Edits to a nanobody directed at a LexA family protein from Kiloniella laminariae

Target, the LexA family protein: MFSFISDPKKTRPLFASVSAGFPSPAADHMECALDLNDYLIERPAASFFVRVSGHSMTDAGIYDGDILVVDRSIKPAHKQIVLAVIEGDFTVKYLMEENNCWALVPAHKDYEPIKLTHRTDCQIWGTAVGVIRRLLP

Starting nanobody, numbered sequentially along the chain: QVQLQESGGGLVQPGGSLRLSCIASGRTDGIALMGWFRQVPGKERTFVSGIFWEDGDTYYVNSVKGRFTISRDRAKNTVYLQMNSLKPEDTAVYYCAAYDNDDVELYWGQGTQVTVSS

This is the structural model for those sequences.
């Protein structure tokens, strides 16, 4: 038996900016209502979460243990971060294109790019649209 | 949390067919994706096929496209893998997997042996 659950909107104030160097009037940072699910998940039926393992994307600000929001409906494009499968193994990388040559490019100097030209064993499952990291244990 | 029970493995000759089944039980309402991985001794598990639960989109590694078909029965919380035109390189332990979006966890079955040998 399915129950139909109305999901109440969970908005919280969002301030436009916070200056570290000057006192600023708090009223100039008038809050907006922000629901994180609405902000991060444009198409819930096409979206899912992936826990990051490893360090190949640390220069993009994606660290071991982070959760990525992946949207399967977004057509992959140059400079996007994608979830891909190569020979049955999952990886998170930049998708990069130059002169019609595609590659999966890590954001870490100790990892090597994977050229996709003439490969038939790579499938892109979706585009990463957000990163979630808990700062308190 | 989620319990997975596979069935349908066995011994088959090259060119033969097998149908794997996997029943999910427990707290299943968060499952976003179900599918199959396989493992050859001495190697890590690798993805074979998956089906997204809500929209039914399917994914296959290239080595099984056109030969394997994944399907689901949402009423029975069951995923199937129809394996046709089997080859010796398909020999592996096949594991059912379920990805739960609520706790961001991947759950595994016990595995079922598939052996393709003349």
């Amino acid at each position: 038996m399915f129950s139909f659950i109305s999901d109440p909107k969970k908005t919280r104030p969002l301030f436009a900016s916070v200056s570290a160097g000057f006192p600023s009037p708090a009223a100039d940072h008038m809050e907006c209502a922000l629901d994180l699910n609405d902000y991060l998940i444009e198409r819930p039926a096409a979206s899912f979460f992936v826990r990051v393992s490893g360090h190949s994307m640390t220069d993009a600000g994606i660290y071991d243990g982070d959760i990525l929001v992946v949207d399967r409906s977004i057509k992959p494009a140059h400079k996007q971060i994608v979830l891909a499968v190569i020979e049955g193994d999952f990886t998170v990388k930049y998708l990069m294109e130059e002169n019609n040559c595609w590659a999966l490019v890590p954001a870490h100097k100790d990892y090597e790019p994977i050229k996709l030209t003439h490969r038939t064993d790579c499938q892109i499952w979706g585009t990463a649209v957000g990163v979630i990291r808990r700062l308190l244990p | 949390q989620v319990q997975l029970q596979e069935s349908g493995g066995g011994l088959v000759q090259p060119g033969g067919s097998l149908r794997l089944s996997c029943i999910a039980s427990g707290r299943t309402d968060g499952i976003a994706l179900m599918g199959w991985f396989r493992q050859v001794p001495g190697k890590e598990r690798t993805f074979v096929s998956g089906i997204f639960w809500e929209d039914g989109d399917t994914y296959y590694v290239n080595s099984v496209k056109g030969r394997f078909t994944i399907s689901r029965d949402r009423a029975k919380n069951t995923v199937y893998l129809q394996m046709n035109s089997l080859k010796p390189e398909d020999t592996a332990v096949y594991y059912c997997a379920a990805y739960d979006n609520d706790d961001v966890e991947l759950y595994w079955g016990q595995g079922t042996q598939v052996t393709v040998s003349s």

All structures and effects on binding described here were predicted by computation, and none was measured.

(1) The first candidate carried F52Q+V104Y. In the starting nanobody, F52 of CDR2 lay against target F48, R72 and W125, while V104 of CDR3 rested on the target strand formed by F49, V50 and R51. By the model, the candidate was far less likely to bind, and the starting sequence remained the working design. No reliable complex was predicted. Glutamine may have given up useful aromatic packing, and tyrosine may have been too large for the valine's site, but the effects could not be separated.

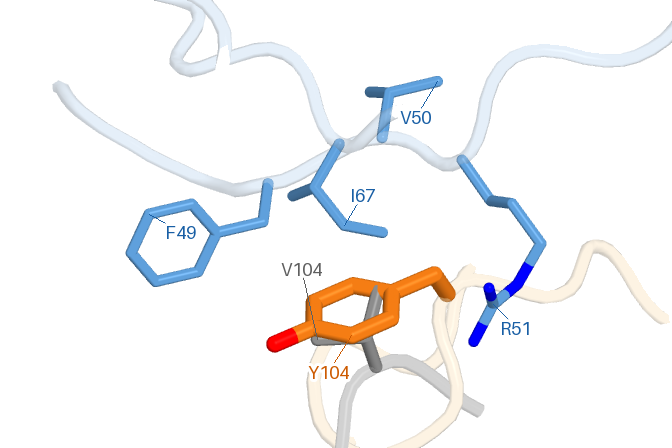
Binder edit V104Y beside target F49, V50, R51 and I67, with the old side chain in gray, the new one in orange and target residues in blue. Throughout, dashed lines are the polar contacts of just the one model drawn; a bond that most other predictions lack is treated as absent in the text.

(2) D57V replaced a CDR2 aspartate that formed a salt bridge with target R72. The model found this candidate more likely to bind, and it became the working design. V57 only grazed R72, so its contacts did not explain the gain. Binder D55 also paired with that arginine, and a second carboxylate nearby may have cost more in desolvation or repulsion than it returned.

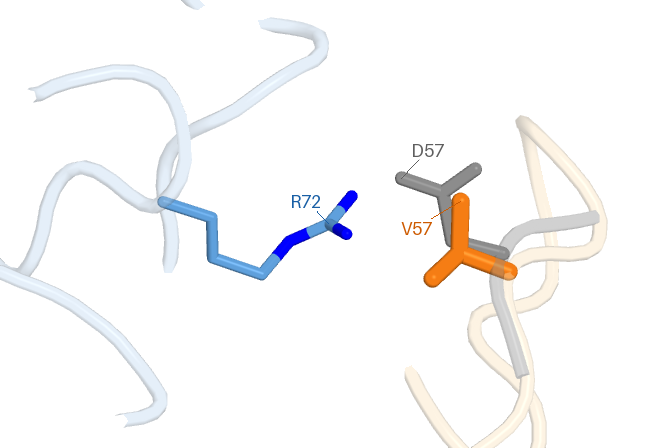
Binder edit D57V beside target R72.

(3) L33F+D55T+V57P+N101K altered all three CDRs. Binder L33 had contacted target W125, D55 had paired with target R72, and V57 had brushed the same arginine. Binder N101 had lain against target F48 and F49, hydrogen bonding to the F49 backbone. Binding became far less likely in the model, and the edits were dropped. The nanobody could not be placed with confidence. Crowding at W125, the removed charge, a proline-constrained loop and the loss of the asparagine amide were all plausible causes.

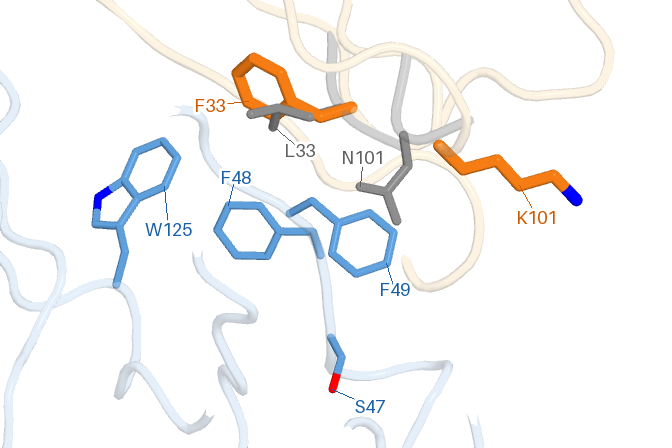
Binder edits N101K and L33F, overlaid on the earlier design's pose, with target S47, F48, F49 and W125.

(4) F52T changed only the CDR2 phenylalanine that met target F48, R72 and W125. This candidate was far less likely to bind than the working design, by the model, and was set aside. It had no dependable predicted pose. Threonine was probably too short and polar to replace a ring lying among two aromatic side chains and an arginine, which suggested that F52Q could also have contributed to the result for candidate 1.

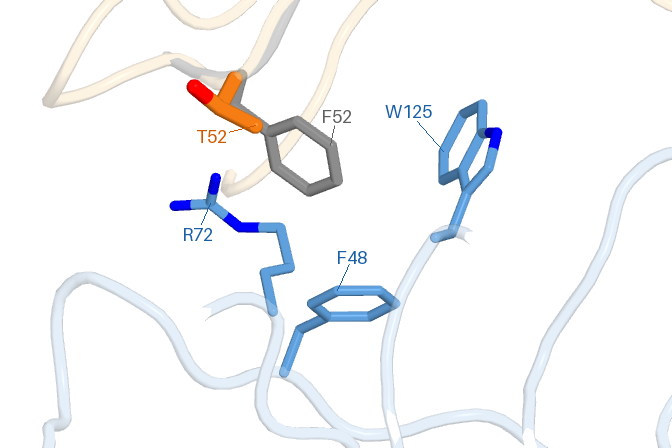
Binder edit F52T with target F48, R72 and W125.

(5) F52W+D103I enlarged the ring facing target F48, R72 and W125 and replaced a CDR3 aspartate in marginal contact with target R51. The pair made binding more likely in the model and was carried forward. W52 kept the phenylalanine's partners, and I103 still only skimmed R51. Elsewhere, binder N62 exchanged its hydrogen bonding with target T120 for a backbone hydrogen bond to D121, and binder Y99 lost its packing against target F49. A broader ring or a less polar position 103 could have helped, but this candidate isolated neither.

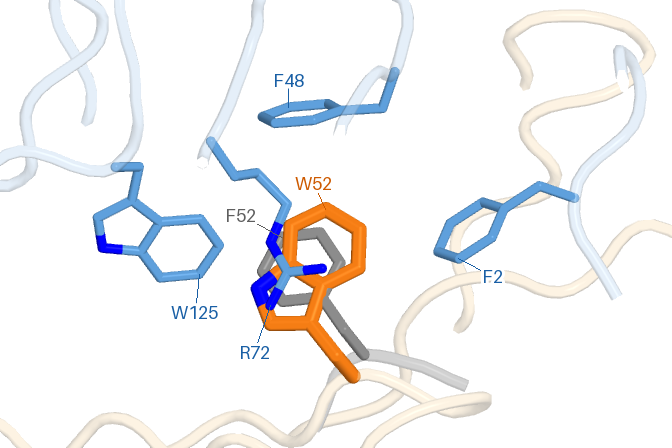
Binder edit F52W with target F2, F48, R72 and W125.

(6) G30F+A32I+E54D+L106F changed two residues in CDR1, one in CDR2 and one in CDR3, none of which had touched the target consistently. By the model, the result was more likely to bind, and all four edits entered the working design. I32 now reached target F48, and binder V104 gained packing against target V50, while F30, D54 and F106 made no lasting contact. Added hydrophobic cover for F48 was one possible explanation, and an indirect effect on loop shape was another.

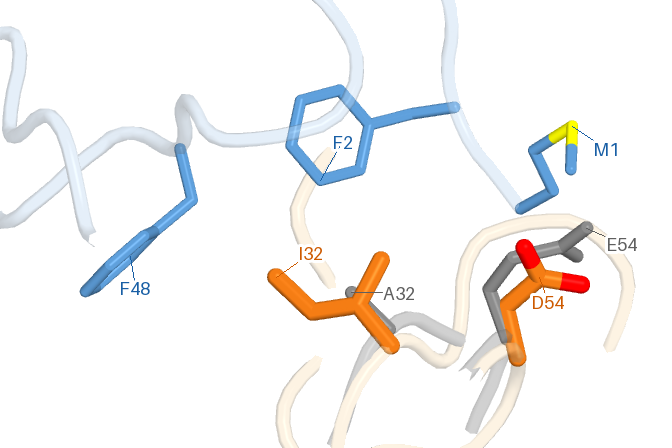
Binder edits A32I and E54D with target M1, F2 and F48.

(7) N101W replaced the CDR3 asparagine that sat against target F48 and hydrogen bonded to the backbone of F49. The model judged binding far less likely, so the asparagine was kept. W101 made neither of those interactions and had only a glancing contact with F49. The site appeared to need a compact polar group able to meet the strand backbone, a role for which a bulky indole was poorly shaped despite the aromatic neighbors.

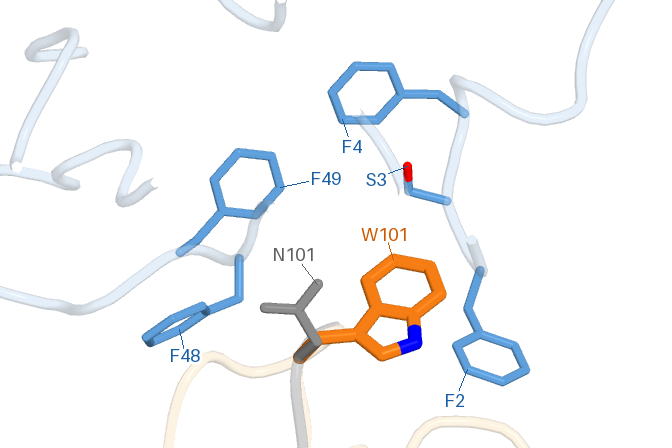
Binder edit N101W with target F2, S3, F4, F48 and F49.

(8) V104N put an amide in place of the CDR3 valine lying on target F49, V50 and R51. The candidate came out far less likely to bind in the model and was discarded. No confident arrangement of the two proteins emerged. Because asparagine is close to valine in size, the probable cause was the loss of nonpolar surface or of the beta-branched shape that suits an extended backbone.

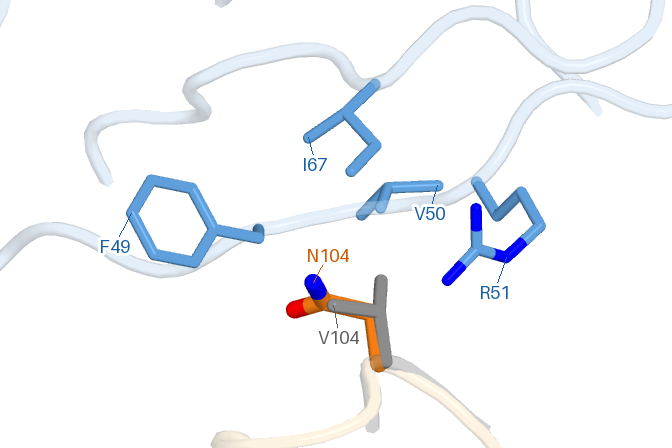
Binder edit V104N, overlaid on the earlier design's pose, with target F49, V50, R51 and I67.

(9) D29I+L33Y+D55Q+Y59V spanned CDR1 and CDR2. Binder D29 had no stable partner, L33 and Y59 both contacted target W125, and D55 formed the salt bridge with target R72. By the model, these edits left the nanobody far less likely to bind, and none was retained. The pose was too uncertain for new contacts to be assigned. Reshaping the surface around W125 and neutralizing the partner of R72 could each have done harm.

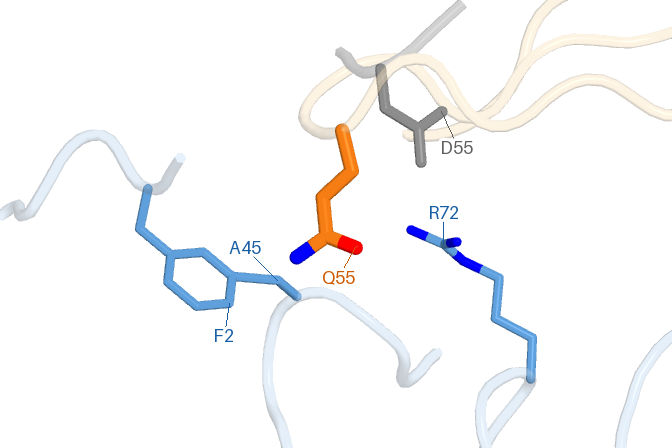
Binder edit D55Q with target F2, A45 and R72.

(10) I31V shortened a CDR1 residue that had no persistent contact with the target. The modelled likelihood of binding was about the same, and the working design kept I31. Valine also stayed clear of the target, so this conservative edit probably had little at the interface to disturb.

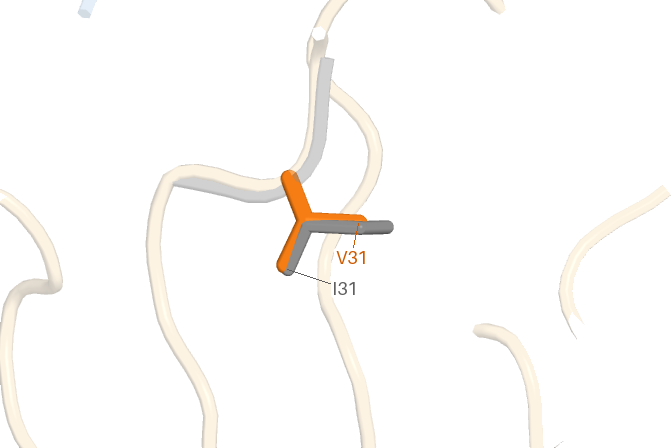
Binder edit I31V, with no target residue near enough to be drawn.

(11) V57I lengthened the CDR2 valine at the edge of target R72. The model rated the candidate about as likely to bind as the working design, which retained V57. Isoleucine likewise only brushed the arginine. The two uncharged, branched side chains seemed interchangeable here, with the extra carbon finding nothing useful to cover.

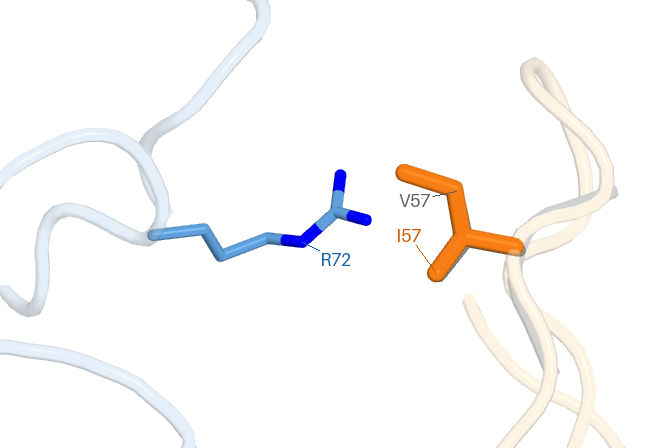
Binder edit V57I beside target R72.

(12) D55E+V104E extended the CDR2 acid paired with target R72 and placed another acid where the CDR3 valine met target F49, V50 and R51. Binding was far less likely by the model, and the working design was unchanged. No trustworthy pose was obtained. In light of V104N, a charge at position 104 was the stronger suspect, even with R51 nearby as a possible partner. The effect of D55E alone remained unknown.

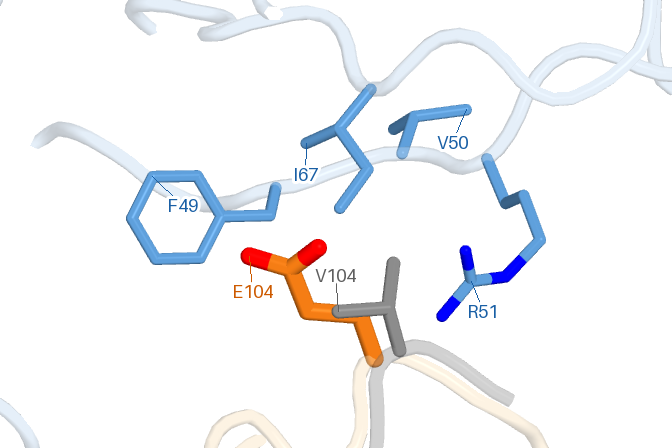
Binder edit V104E, overlaid on the earlier design's pose, with target F49, V50, R51 and I67.

(13) W52F restored the original CDR2 residue where tryptophan lay against target F48, R72 and W125. The reversion left the modelled chance of binding essentially level, and W52 stayed. Phenylalanine touched the same residues. Binder N62 moved its hydrogen bond from target D121 back to T120 and also packed there, while framework F47 of the binder lost contact with target V85. Either aromatic ring apparently sufficed. This hinted that D103I had mattered in candidate 5, although the surrounding sequence had since changed.

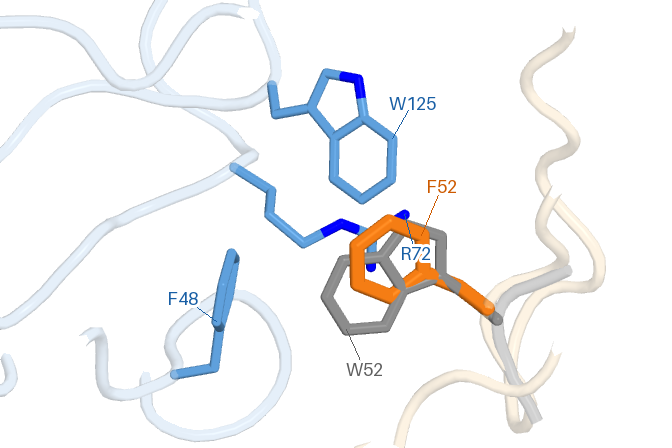
Binder edit W52F with target F48, R72 and W125.

(14) E105Y replaced a CDR3 glutamate that formed a salt bridge with target R51. This candidate was less likely to bind, by the model, and was not adopted. The tyrosine made no sustained contact with the target. Loss of the charge pair was the likely reason, although the penalty was smaller than for the single edits at binder positions 101 and 104.

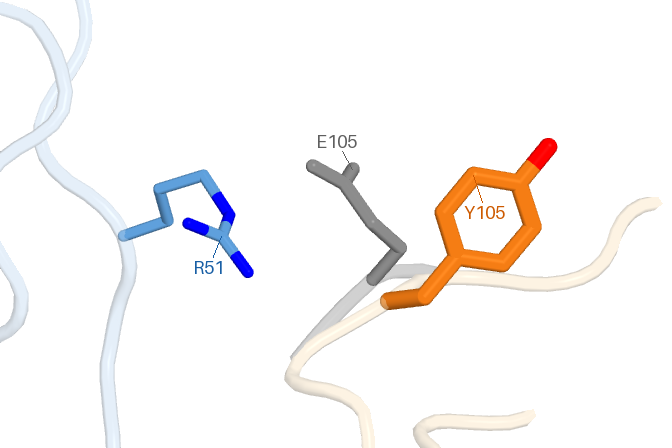
Binder edit E105Y beside target R51.

(15) I32V trimmed the CDR1 isoleucine that rested on target F48. In the model, binding was about as likely as before, and I32 was retained. V32 no longer packed against F48 and only grazed target M1, while binder N101 gained contact with target F49. Either that adjustment compensated, or the contact between I32 and F48 had contributed little to the gain in candidate 6.

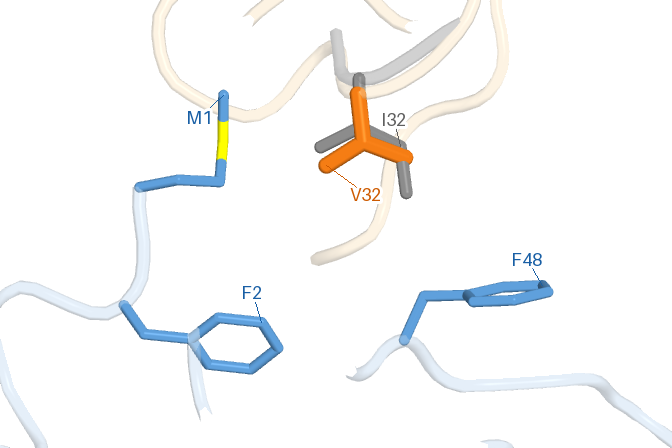
Binder edit I32V with target M1, F2 and F48.

(16) Y59D+Y99S exchanged two tyrosines for small polar residues. Y59 of CDR2 had lain against target W125, and Y99 of CDR3 had hydrogen bonded to the backbone of target F49. The model found the candidate far less likely to bind, and both tyrosines were kept. It gave no well-defined complex. Aspartate was probably a poor neighbor for the tryptophan ring, and serine was probably too short to reach the strand, but neither edit was tested alone.

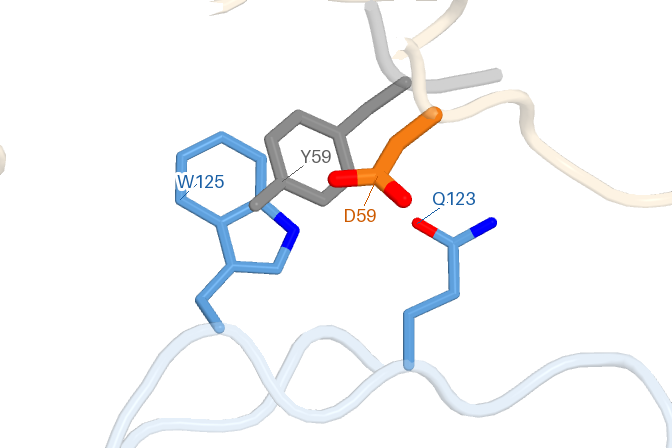
Binder edit Y59D with target Q123 and W125.

(17) D54E returned a CDR2 residue with no regular target contact to its starting identity. The likelihood of binding hardly moved in the model, and D54 remained in the working design. Glutamate found no steady partner either. The length of this acid seemed unimportant, making E54D an unlikely source of the gain in candidate 6.

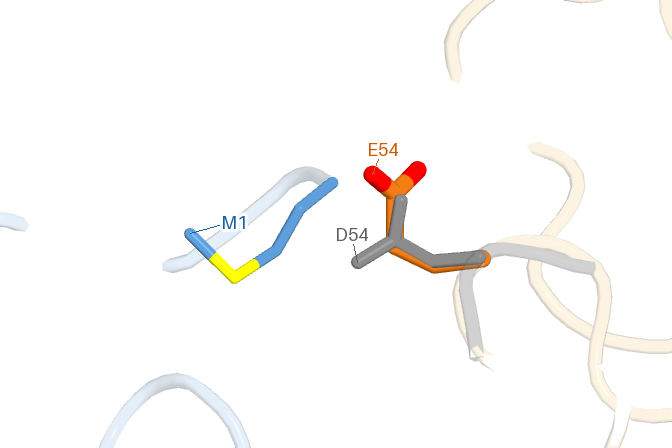
Binder edit D54E near target M1.

(18) D54E+V57I combined two CDR2 edits, at an aspartate without a lasting contact and a valine that skimmed target R72. By the model, the candidate was about equally likely to bind, and it was not carried forward. E54 remained without a partner, and I57 touched R72 only lightly. Both positions appeared peripheral, as they had when these edits were tried separately.

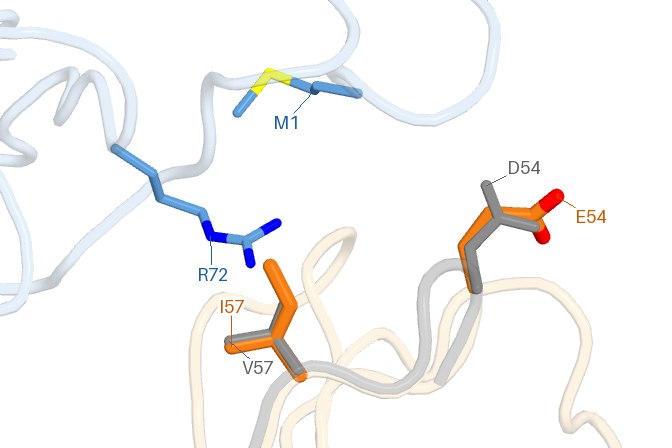
Binder edits V57I and D54E with target M1 and R72.

The best design overall was candidate 6, which differed from the start by G30F+A32I+F52W+E54D+D57V+D103I+L106F. By the model, it was far more likely to bind than the starting nanobody, and its interface was predicted with confidence.

Final nanobody: QVQLQESGGGLVQPGGSLRLSCIASGRTDFIILMGWFRQVPGKERTFVSGIWWDDGVTYYVNSVKGRFTISRDRAKNTVYLQMNSLKPEDTAVYYCAAYDNDIVEFYWGQGTQVTVSS

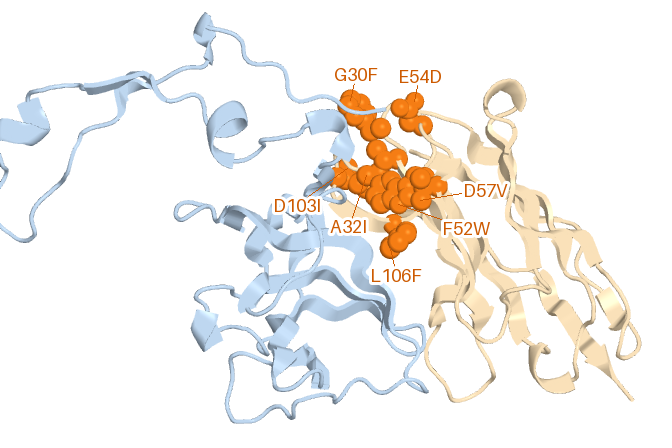
The whole final complex, with the target in pale blue, the binder in pale orange and the side chains that differ from the start as orange spheres.

The predictions favored a binder that covered target F48 and W125 with aromatic and aliphatic side chains. Binder position 52 needed a ring, with phenylalanine and tryptophan serving about equally. Binder L33 and Y59 flanked W125 and appeared worth preserving, although they were changed only alongside other residues. Position 32 accepted isoleucine or valine. The binder framework also contributed: F37, T46 and F47 met the target surface around G88 and F90, and Y60 and N62 hydrogen bonded to target Q123 and D121, respectively. These framework residues were never edited, so their preferences were untested.

Along the target strand from F49 to R51, the predictions favored a closely fitted CDR3. Binder Y99 and the compact amide of N101 hydrogen bonded to the F49 backbone, the backbone of I103 bonded to R51, and the small hydrophobic V104 lay across the strand. An acid was favored at binder position 105, opposite target R51, and probably at position 55, opposite target R72. At position 57, valine or isoleucine was preferred to a second acid for that arginine.

The clearest things to avoid, by the model, were a small polar residue at binder position 52, a bulky ring at 101, a polar side chain at 104 and removal of the charge at 105. Predicted binding improved when edits fell around the rim of the interface and preserved the chemistry of its central contacts.